A binder at this site has to cover exposed aromatic and aliphatic side chains while also satisfying the polar backbone groups where helices give way to loops. The target is a putative PIN family toxin from an archaeal toxin-antitoxin system, and the binder is a nanobody. Every structure and effect on binding described here was predicted by a computer model, not measured.

Target sequence: MKVVLDTNVLISAFLWSGKPAEVMRQVEVGRVKMYLSQDILEEIEVVLEKDKLKTPIAASGQSVRLVMNKIYSMAHVVSPTAKTSRVKEDPDDDKFLDCAVECKADYIVSGDRHLLKLEEYQRIKIITASQFLKLIKG

Starting nanobody: EVQLVESGGGLVQAGGSLRLSCAASGSSVSTNAVGWYRQAPGKQRVVVASIFSIFLIYYSNSVKGRFTISRDNAKNTVYLQMNSLKPEDTAVYYCWLWRPEGDEYWGQGTQVTVSS

This is the structural model for those sequences.
């Protein structure tokens, strides 16, 4: 089973415990393969470098580099060749579609209303972390 | 309001063990980052151990192999098991909680004193 996580779901999986972390546990044990692109990795780093995240991360003995290394160790990185212009309200979300098409993902796991509103793109289903967990447990 | 109440500090001989507890209210330890910091006399407060998630757990080099951070979600409590205590572990120990909303919370601190 191949998935792409949006940036916020992925960051939440590593910084806090909850349903995103439960999805990532399935990646760790090998039931789910997580795919990223360089564009997604760059966005993750930009978000983690914001002071409201960077400062508590550093004070707690972690670093943005250590978090990024852990993310990279758990992901399959692809280089999409096609560009999508489907999410007009937030064009930055197109990178998740591009990545998912390249790796032939089964799911995009997201909390983003604009992505979720698509419901499906080229047979790739777009669902929440809660919906994904119910699906793999059933 | 979020409150963190530490307990379990005290005087212990070198080589001994102590278990610190941090009871949380107003927020869940299961959905937040949690940690323990310490401040020795005349020093700055520094991290001892933290749990962001099961994927990101930190121990300072000075406590690796001797201290264990854990949490009990049912009791909404964070623990620090401290074994093989040394005089240099003497400090005030503070519980820390960091919510996804960005807010950080600290306990009042509990004194740990390790005698020779």
């Amino acid at each position: 089973m191949k998935v792409v996580l949006d940036t916020n779901v992925l960051i939440s999986a590593f910084l806090w415990s909850g349903k995103p972390a439960e999805v990532m546990r399935q990646v760790e044990v090998g039931r789910v393969k997580m795919y990223l692109s360089q564009d997604i990795l760059e966005e993750i780093e930009v978000v983690l470098e914001k002071d409201k995240l960077k400062t508590p991360i550093a004070a707690s003995g972690q670093s943005v580099r250590l978090v990024m290394n852990k993310i990279y160790s758990m992901a399959h990185v692809v280089s999409p060749t096609a560009k999508t212009s489907r999410v007009k309200e937030d064009p930055d979300d197109d990178k998740f579609l591009d990545c998912a098409v390249e790796c032939k993902a089964d799911y995009i796991v997201s909390g983003d209303r604009h992505l979720l509103k698509l419901e499906e793109y080229q047979r790739i289903k777009i669902i929440t972390a809660s919906q994904f967990l119910k699906l793999i447990k059933g | 309001e979020v409150q963190l109440v530490e307990s379990g500090g005290g005087l212990v001989q070198a080589g001994g063990s102590l278990r610190l507890s941090c009871a949380a209210s107003g927020s869940s330890v299961s959905t937040n980052a949690v940690g323990w910091y310490r401040q020795a006399p005349g020093k700055q407060r520094v991290v001892v151990a933290s749990i962001f998630s099961i994927f990101l757990i930190y121990y300072s080099n000075s406590v690796k192999g001797r201290f264990t951070i854990s949490r009990d979600n049912a009791k909404n409590t964070v623990y620090l098991q401290m074994n093989s205590l040394k005089p240099e572990d003497t400090a005030v120990y503070y519980c820390w909680l960091w919510r996804p909303e960005g807010d950080e919370y600290w306990g009042q601190g509990t004194q740990v004193t390790v005698s020779s």

Numbering is sequential along each chain, not an antibody scheme, and residues are the nanobody's unless assigned to the target. Each design was built on and compared with the baseline, the best design up to that point.

## Design 1: CDR2

Serine 53 to lysine, isoleucine 54 to proline and leucine 56 to tyrosine together ranked far worse than the starting nanobody. Ser53 had hydrogen-bonded to the backbone of target Phe14, Ile54 had met target Arg25, and Leu56 had rested against target Phe14, Gln62, Val67 and Lys70. Lysine may be too long to replace serine so near the backbone, but the variant could not be placed reliably.

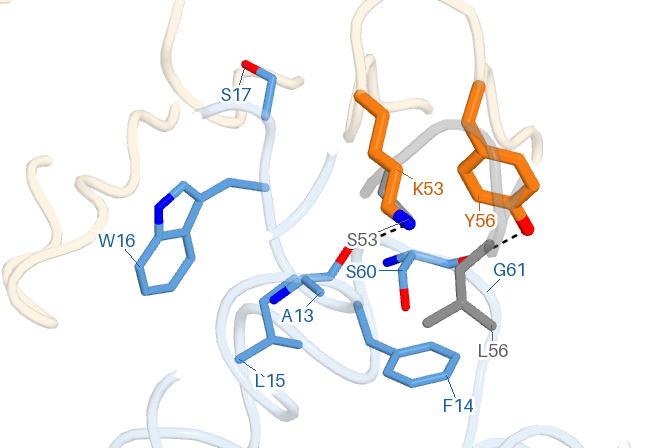
Serine 53 to lysine and leucine 56 to tyrosine near target Phe14 and Leu15, with old side chains gray, new ones orange and target residues blue. These views use one predicted model apiece and draw its polar contacts as dashes; the description keeps to bonds found in a majority of the models.

## Design 2: CDR2 and CDR3

Phenylalanine 52 to leucine, isoleucine 54 to proline, tyrosine 58 to phenylalanine and glycine 102 to proline improved predicted binding. Leu52 kept target Leu15 and Ser60, exchanged target Ile57 and Gln62 for Pro56 and Ala59, and hydrogen-bonded through its backbone to target Ser17. Phe58 met target Ser60 as well as Gly61, while both prolines made only glancing contact. The smaller leucine may have let CDR2 settle closer, though no mutation was isolated. All four entered the new baseline.

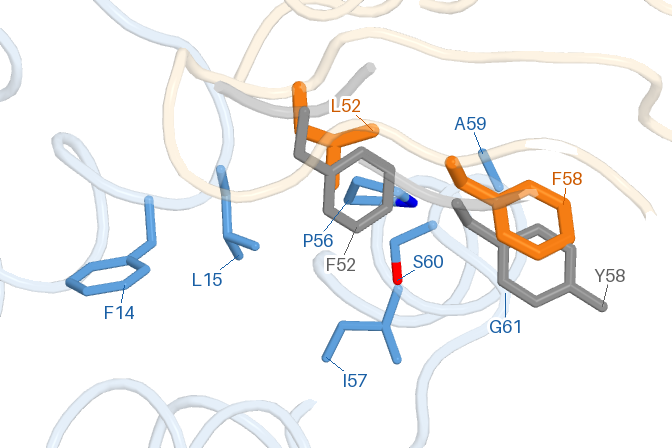
Phenylalanine 52 to leucine and tyrosine 58 to phenylalanine near target Leu15, Ser60 and Gly61.

## Design 3: all three loops

Predicted affinity fell sharply with serine 30 to threonine, alanine 33 to valine, leucine 52 to valine and tryptophan 98 to tyrosine. Ser30 and Ala33 had been marginal contacts, whereas Leu52 and Trp98 had between them covered target Leu15, Trp16 and Pro56. Shrinking both may have uncovered this hydrophobic patch, although no dependable complex emerged.

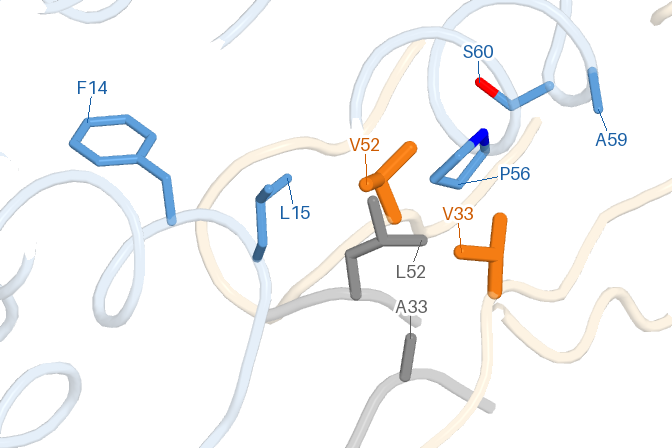
Leucine 52 to valine and alanine 33 to valine near target Leu15 and Pro56.

## Design 4: CDR1 and CDR3

Threonine 31 to glycine, tryptophan 98 to phenylalanine and arginine 99 to asparagine ranked worse. Position 31 lost target Gly18, position 98 lost target Leu53, and Asn99 only grazed target Trp16. Hydrogen bonds from CDR2 to the backbone of target Ala13 and Ser17 also disappeared, suggesting a loosening beyond the mutated sites.

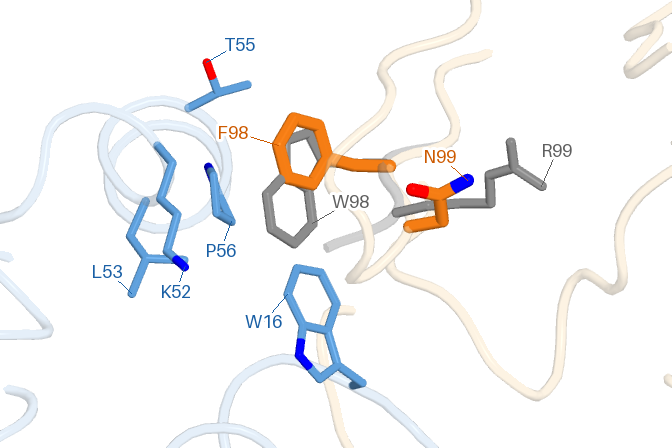
Tryptophan 98 to phenylalanine and arginine 99 to asparagine near target Trp16 and Leu53.

## Design 5: CDR1 and CDR3

Combining threonine 31 to glycine, arginine 99 to asparagine and proline 100 to leucine greatly reduced predicted binding. Leu100 lay against target Trp16 as proline had, position 31 again lost target Gly18, and Trp98 slipped off target Leu53. These modest changes do not explain so large a drop.

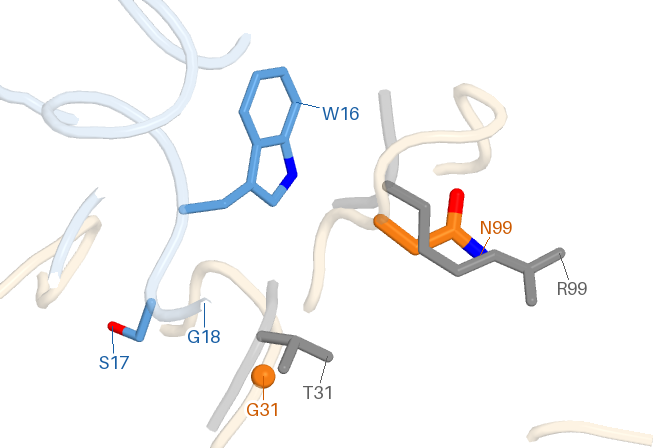
Threonine 31 to glycine and arginine 99 to asparagine near target Trp16, Ser17 and Gly18.

## Design 6: CDR2 and CDR3

Serine 53 to tyrosine, tryptophan 96 to valine and tryptophan 98 to phenylalanine were predicted to be very damaging, leaving the binding mode uncertain. Ser53 had hydrogen-bonded to the backbone of target Ala13 and Phe14, where a bulky ring may not fit. Valine would also offer less surface than Trp96 had to target Thr55 and Ala59.

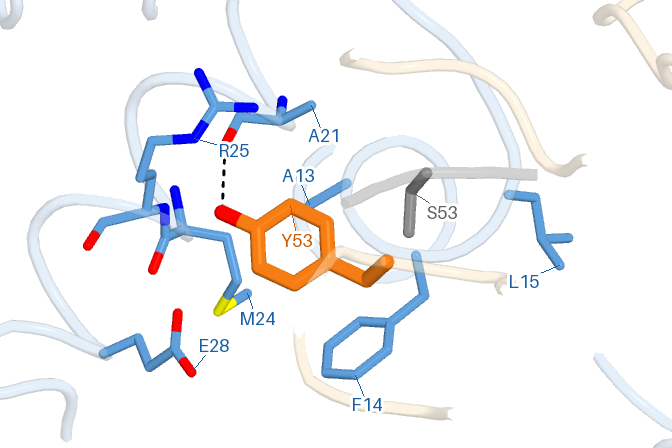
Serine 53 to tyrosine near target Ala13, Phe14 and Ala21.

## Design 7: CDR2 and CDR3

With phenylalanine 58 to tyrosine, tryptophan 98 to phenylalanine and proline 100 to arginine, predicted affinity fell. Tyr58 kept the same neighbours, and Arg100 added a hydrogen bond to target Ser12. However, position 98 lost target Trp16 and Leu53, and CDR2 lost bonds to the backbone of target Ala13 and Ser17, which probably outweighed the gain.

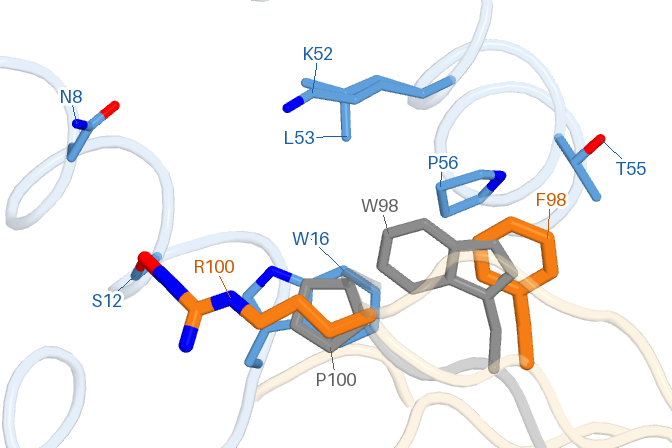
Tryptophan 98 to phenylalanine and proline 100 to arginine near target Ser12, Trp16 and Leu53.

## Design 8: all three loops

Alanine 33 to valine, serine 53 to aspartate, phenylalanine 55 to isoleucine and glutamate 104 to aspartate ranked far worse. Phe55 had nestled among target Phe14, Ala21, Met24, Arg25, Glu28 and Met74. Isoleucine may fill that space poorly, and aspartate at 53 cannot donate a side-chain hydrogen bond to a backbone carbonyl. No reliable structure was available to check either idea.

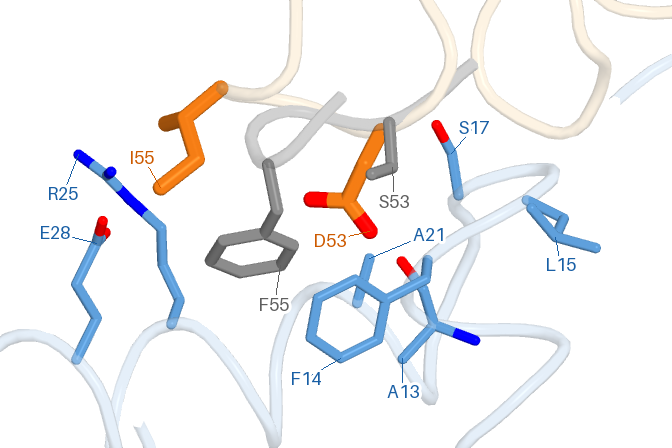
Phenylalanine 55 to isoleucine and serine 53 to aspartate, overlaid on the baseline pose near target Phe14 and Arg25.

## Design 9: all three loops

Predicted binding was much reduced by serine 30 to asparagine, phenylalanine 55 to tyrosine, phenylalanine 58 to asparagine and tryptophan 96 to proline. The model could not settle on a complex. Removing the rings at 58 and 96 plausibly exposed the target's Ala59 to Gly61 stretch, and proline could have distorted the base of CDR3.

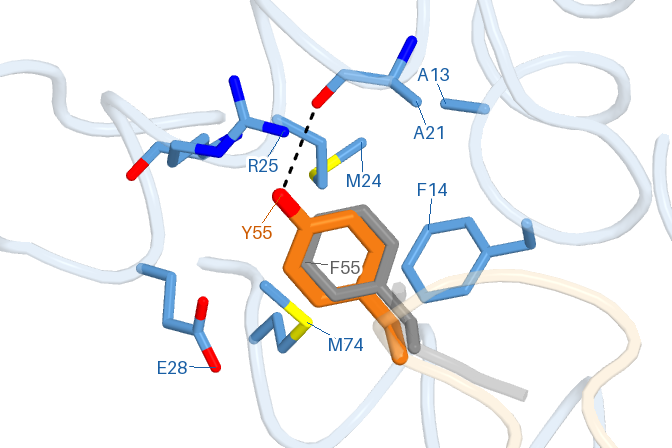
Phenylalanine 55 to tyrosine near target Phe14, Met24 and Met74.

## Design 10: CDR2

Serine 50 to leucine, leucine 52 to glutamate and phenylalanine 55 to tryptophan ranked far worse, with no trustworthy placement. The mutations removed a hydroxyl at a position bonded to the backbone of target Ala59, put charge where leucine had met target Leu15, and enlarged an already well-surrounded ring. Any of these could be responsible.

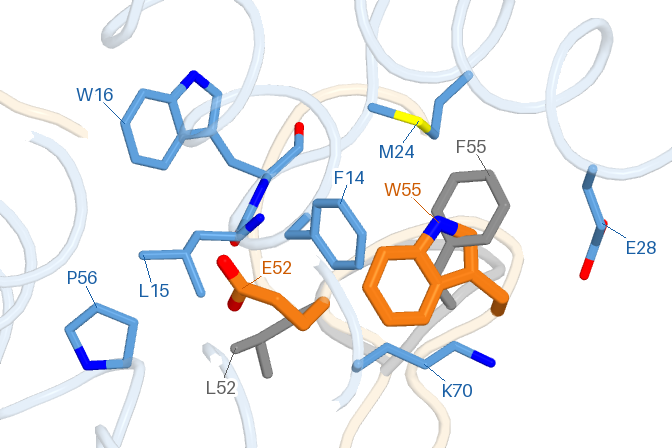
Phenylalanine 55 to tryptophan and leucine 52 to glutamate, overlaid on the baseline pose near target Phe14, Leu15 and Met24.

## Design 11: CDR2 and CDR3

Predicted affinity fell steeply after phenylalanine 55 to asparagine, phenylalanine 58 to isoleucine and tryptophan 96 to leucine. The original rings had covered the target around Phe14, Gly61 and Ala59, respectively. Lost aromatic surface is a likely cause, though the new contacts could not be established.

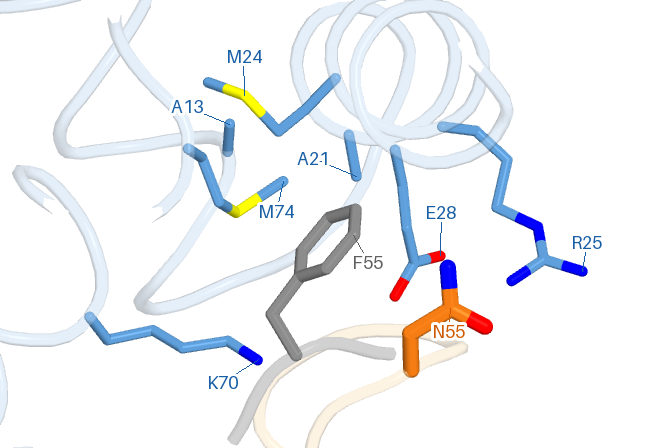
Phenylalanine 55 to asparagine, overlaid on the baseline pose near target Met24, Arg25 and Met74.

## Design 12: CDR1 and CDR2

Serine 30 to leucine, alanine 33 to aspartate, proline 54 to valine and phenylalanine 58 to aspartate were predicted to be severely damaging. Ala33 had bordered target Leu15 and Trp16, and Phe58 had covered target Ser60 and Gly61. None of these offers aspartate a countercharge, a tentative explanation given that the binding mode was unresolved.

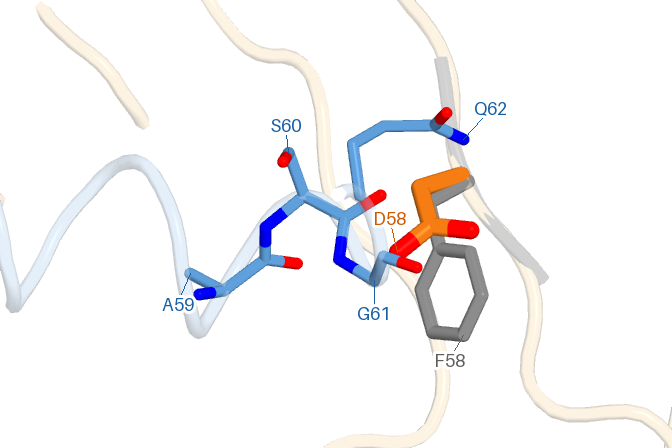
Phenylalanine 58 to aspartate, overlaid on the baseline pose near target Ser60 and Gly61.

## Design 13: all three loops

Asparagine 32 to serine, phenylalanine 58 to tyrosine, tryptophan 98 to phenylalanine and glutamate 104 to serine reduced predicted binding. Position 32 retained its backbone hydrogen bond with target Trp16, and contacts at 58 and 104 were unchanged. Phe98 held target Pro56 but lost target Trp16, Leu53 and Thr55, suggesting poor seating in this combination.

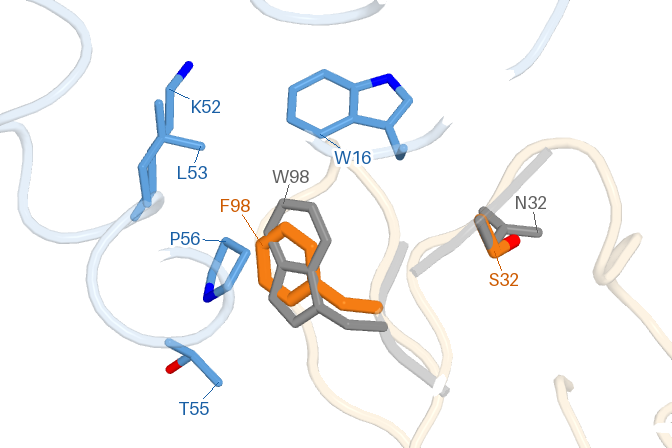
Tryptophan 98 to phenylalanine and asparagine 32 to serine near target Trp16 and Pro56.

## Design 14: CDR2 and CDR3

The design carrying leucine 52 to proline, leucine 56 to isoleucine, phenylalanine 58 to leucine and proline 102 to alanine ranked far worse and yielded no credible complex. Leu56 had touched target Phe14, and the Leu52 backbone had bonded to target Ser17. Proline restricts the backbone and lacks an amide hydrogen, so at 52 it may have reshaped CDR2.

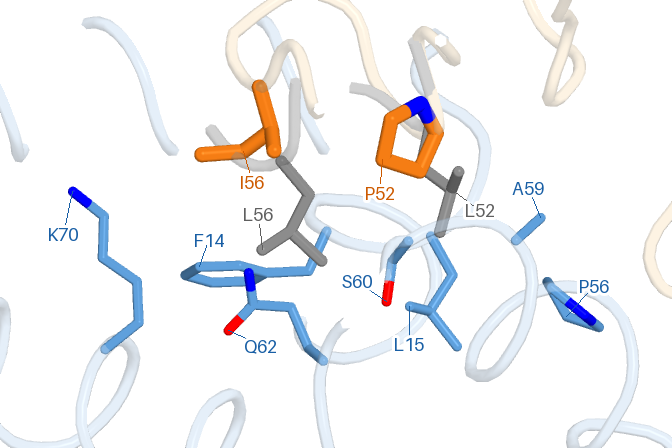
Leucine 52 to proline and leucine 56 to isoleucine, overlaid on the baseline pose near target Phe14 and Leu15.

## Design 15: CDR3

With glutamate 104 to isoleucine alone, predicted affinity rose above that of design 2, still the baseline. Glutamate had merely brushed target Thr55, whereas isoleucine sat against target Pro56, whose nonpolar ring probably suits it better. Hydrogen bonding to target Ser17 passed from Leu52 to Thr31, and that to the backbone of target Ala59 from Ser50 to framework Tyr37. This became the baseline.

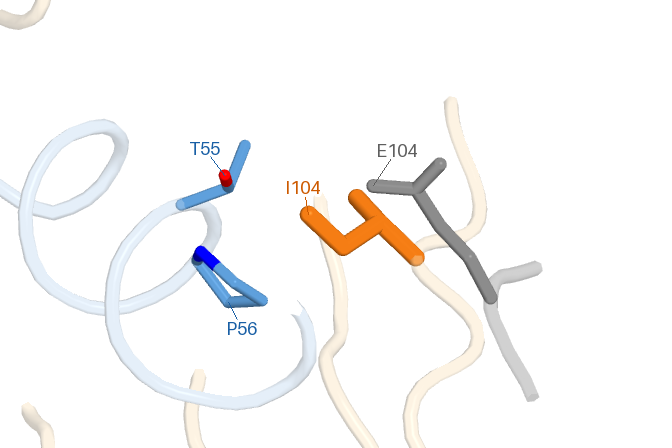
Glutamate 104 to isoleucine near target Thr55 and Pro56.

## Design 16: all three loops

Threonine 31 to glycine, leucine 56 to phenylalanine and tryptophan 98 to phenylalanine were together predicted to be advantageous, and were kept. Phe56 retained leucine's contacts and reached target Leu66. Phe98 traded target Ile57 for Leu15 while holding target Trp16, Leu53 and Pro56, and Gly31 preserved the backbone bond with target Ser17. Because Gly31 and Phe98 had appeared in poorer designs, Phe56 or the Ile104 background may have made the difference, but their contributions were not separated.

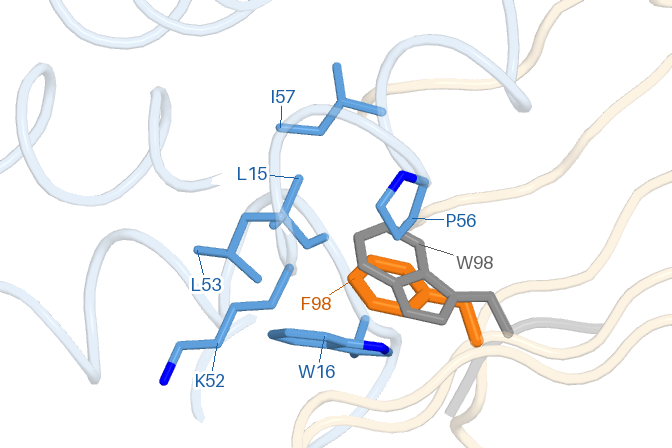
Tryptophan 98 to phenylalanine near target Leu15, Trp16, Leu53 and Pro56.

## What the predictions favor

Design 16 was the best overall and ranked far better than the start, combining the mutations of designs 2, 15 and 16 in a confidently modelled interface.

Final nanobody: EVQLVESGGGLVQAGGSLRLSCAASGSSVSGNAVGWYRQAPGKQRVVVASILSPFFIFYSNSVKGRFTISRDNAKNTVYLQMNSLKPEDTAVYYCWLFRPEPDIYWGQGTQVTVSS

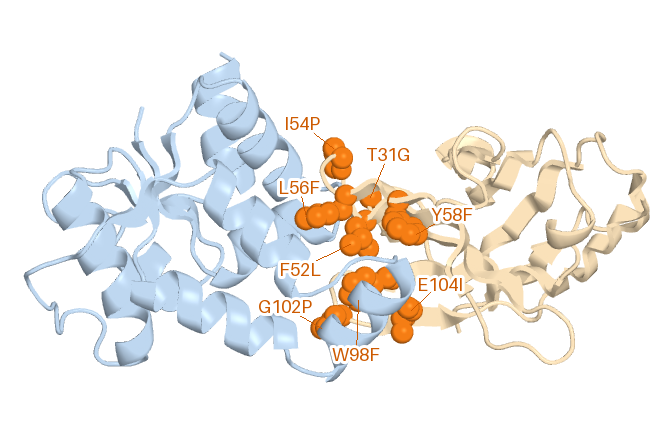
The final complex, with the target pale blue, the nanobody pale orange and side chains that differ from the start as orange spheres.

The predictions favored broad nonpolar coverage anchored by hydrogen bonds to the target's backbone. In CDR2, this meant phenylalanines at 55 and 56 around target Phe14, leucine at 52 against target Leu15, phenylalanine at 58 over target Gly61, and small serines at 50 and 53 bonded to the backbone of target Ser60 and Phe14, respectively. In CDR3, it meant Trp96 over target Ala59 and Ser60, an aromatic ring at 98 with prolines at 100 and 102 around target Trp16, and an aliphatic side chain at 104 against target Pro56.

Only the mutation at 104 was tested alone, so the other preferences are inferred from combinations. These argued against bulk or charge at 53, acidic residues at 33, 52 or 58, proline at 52 or 96, and removing the aromatic rings at 55, 58 or 96.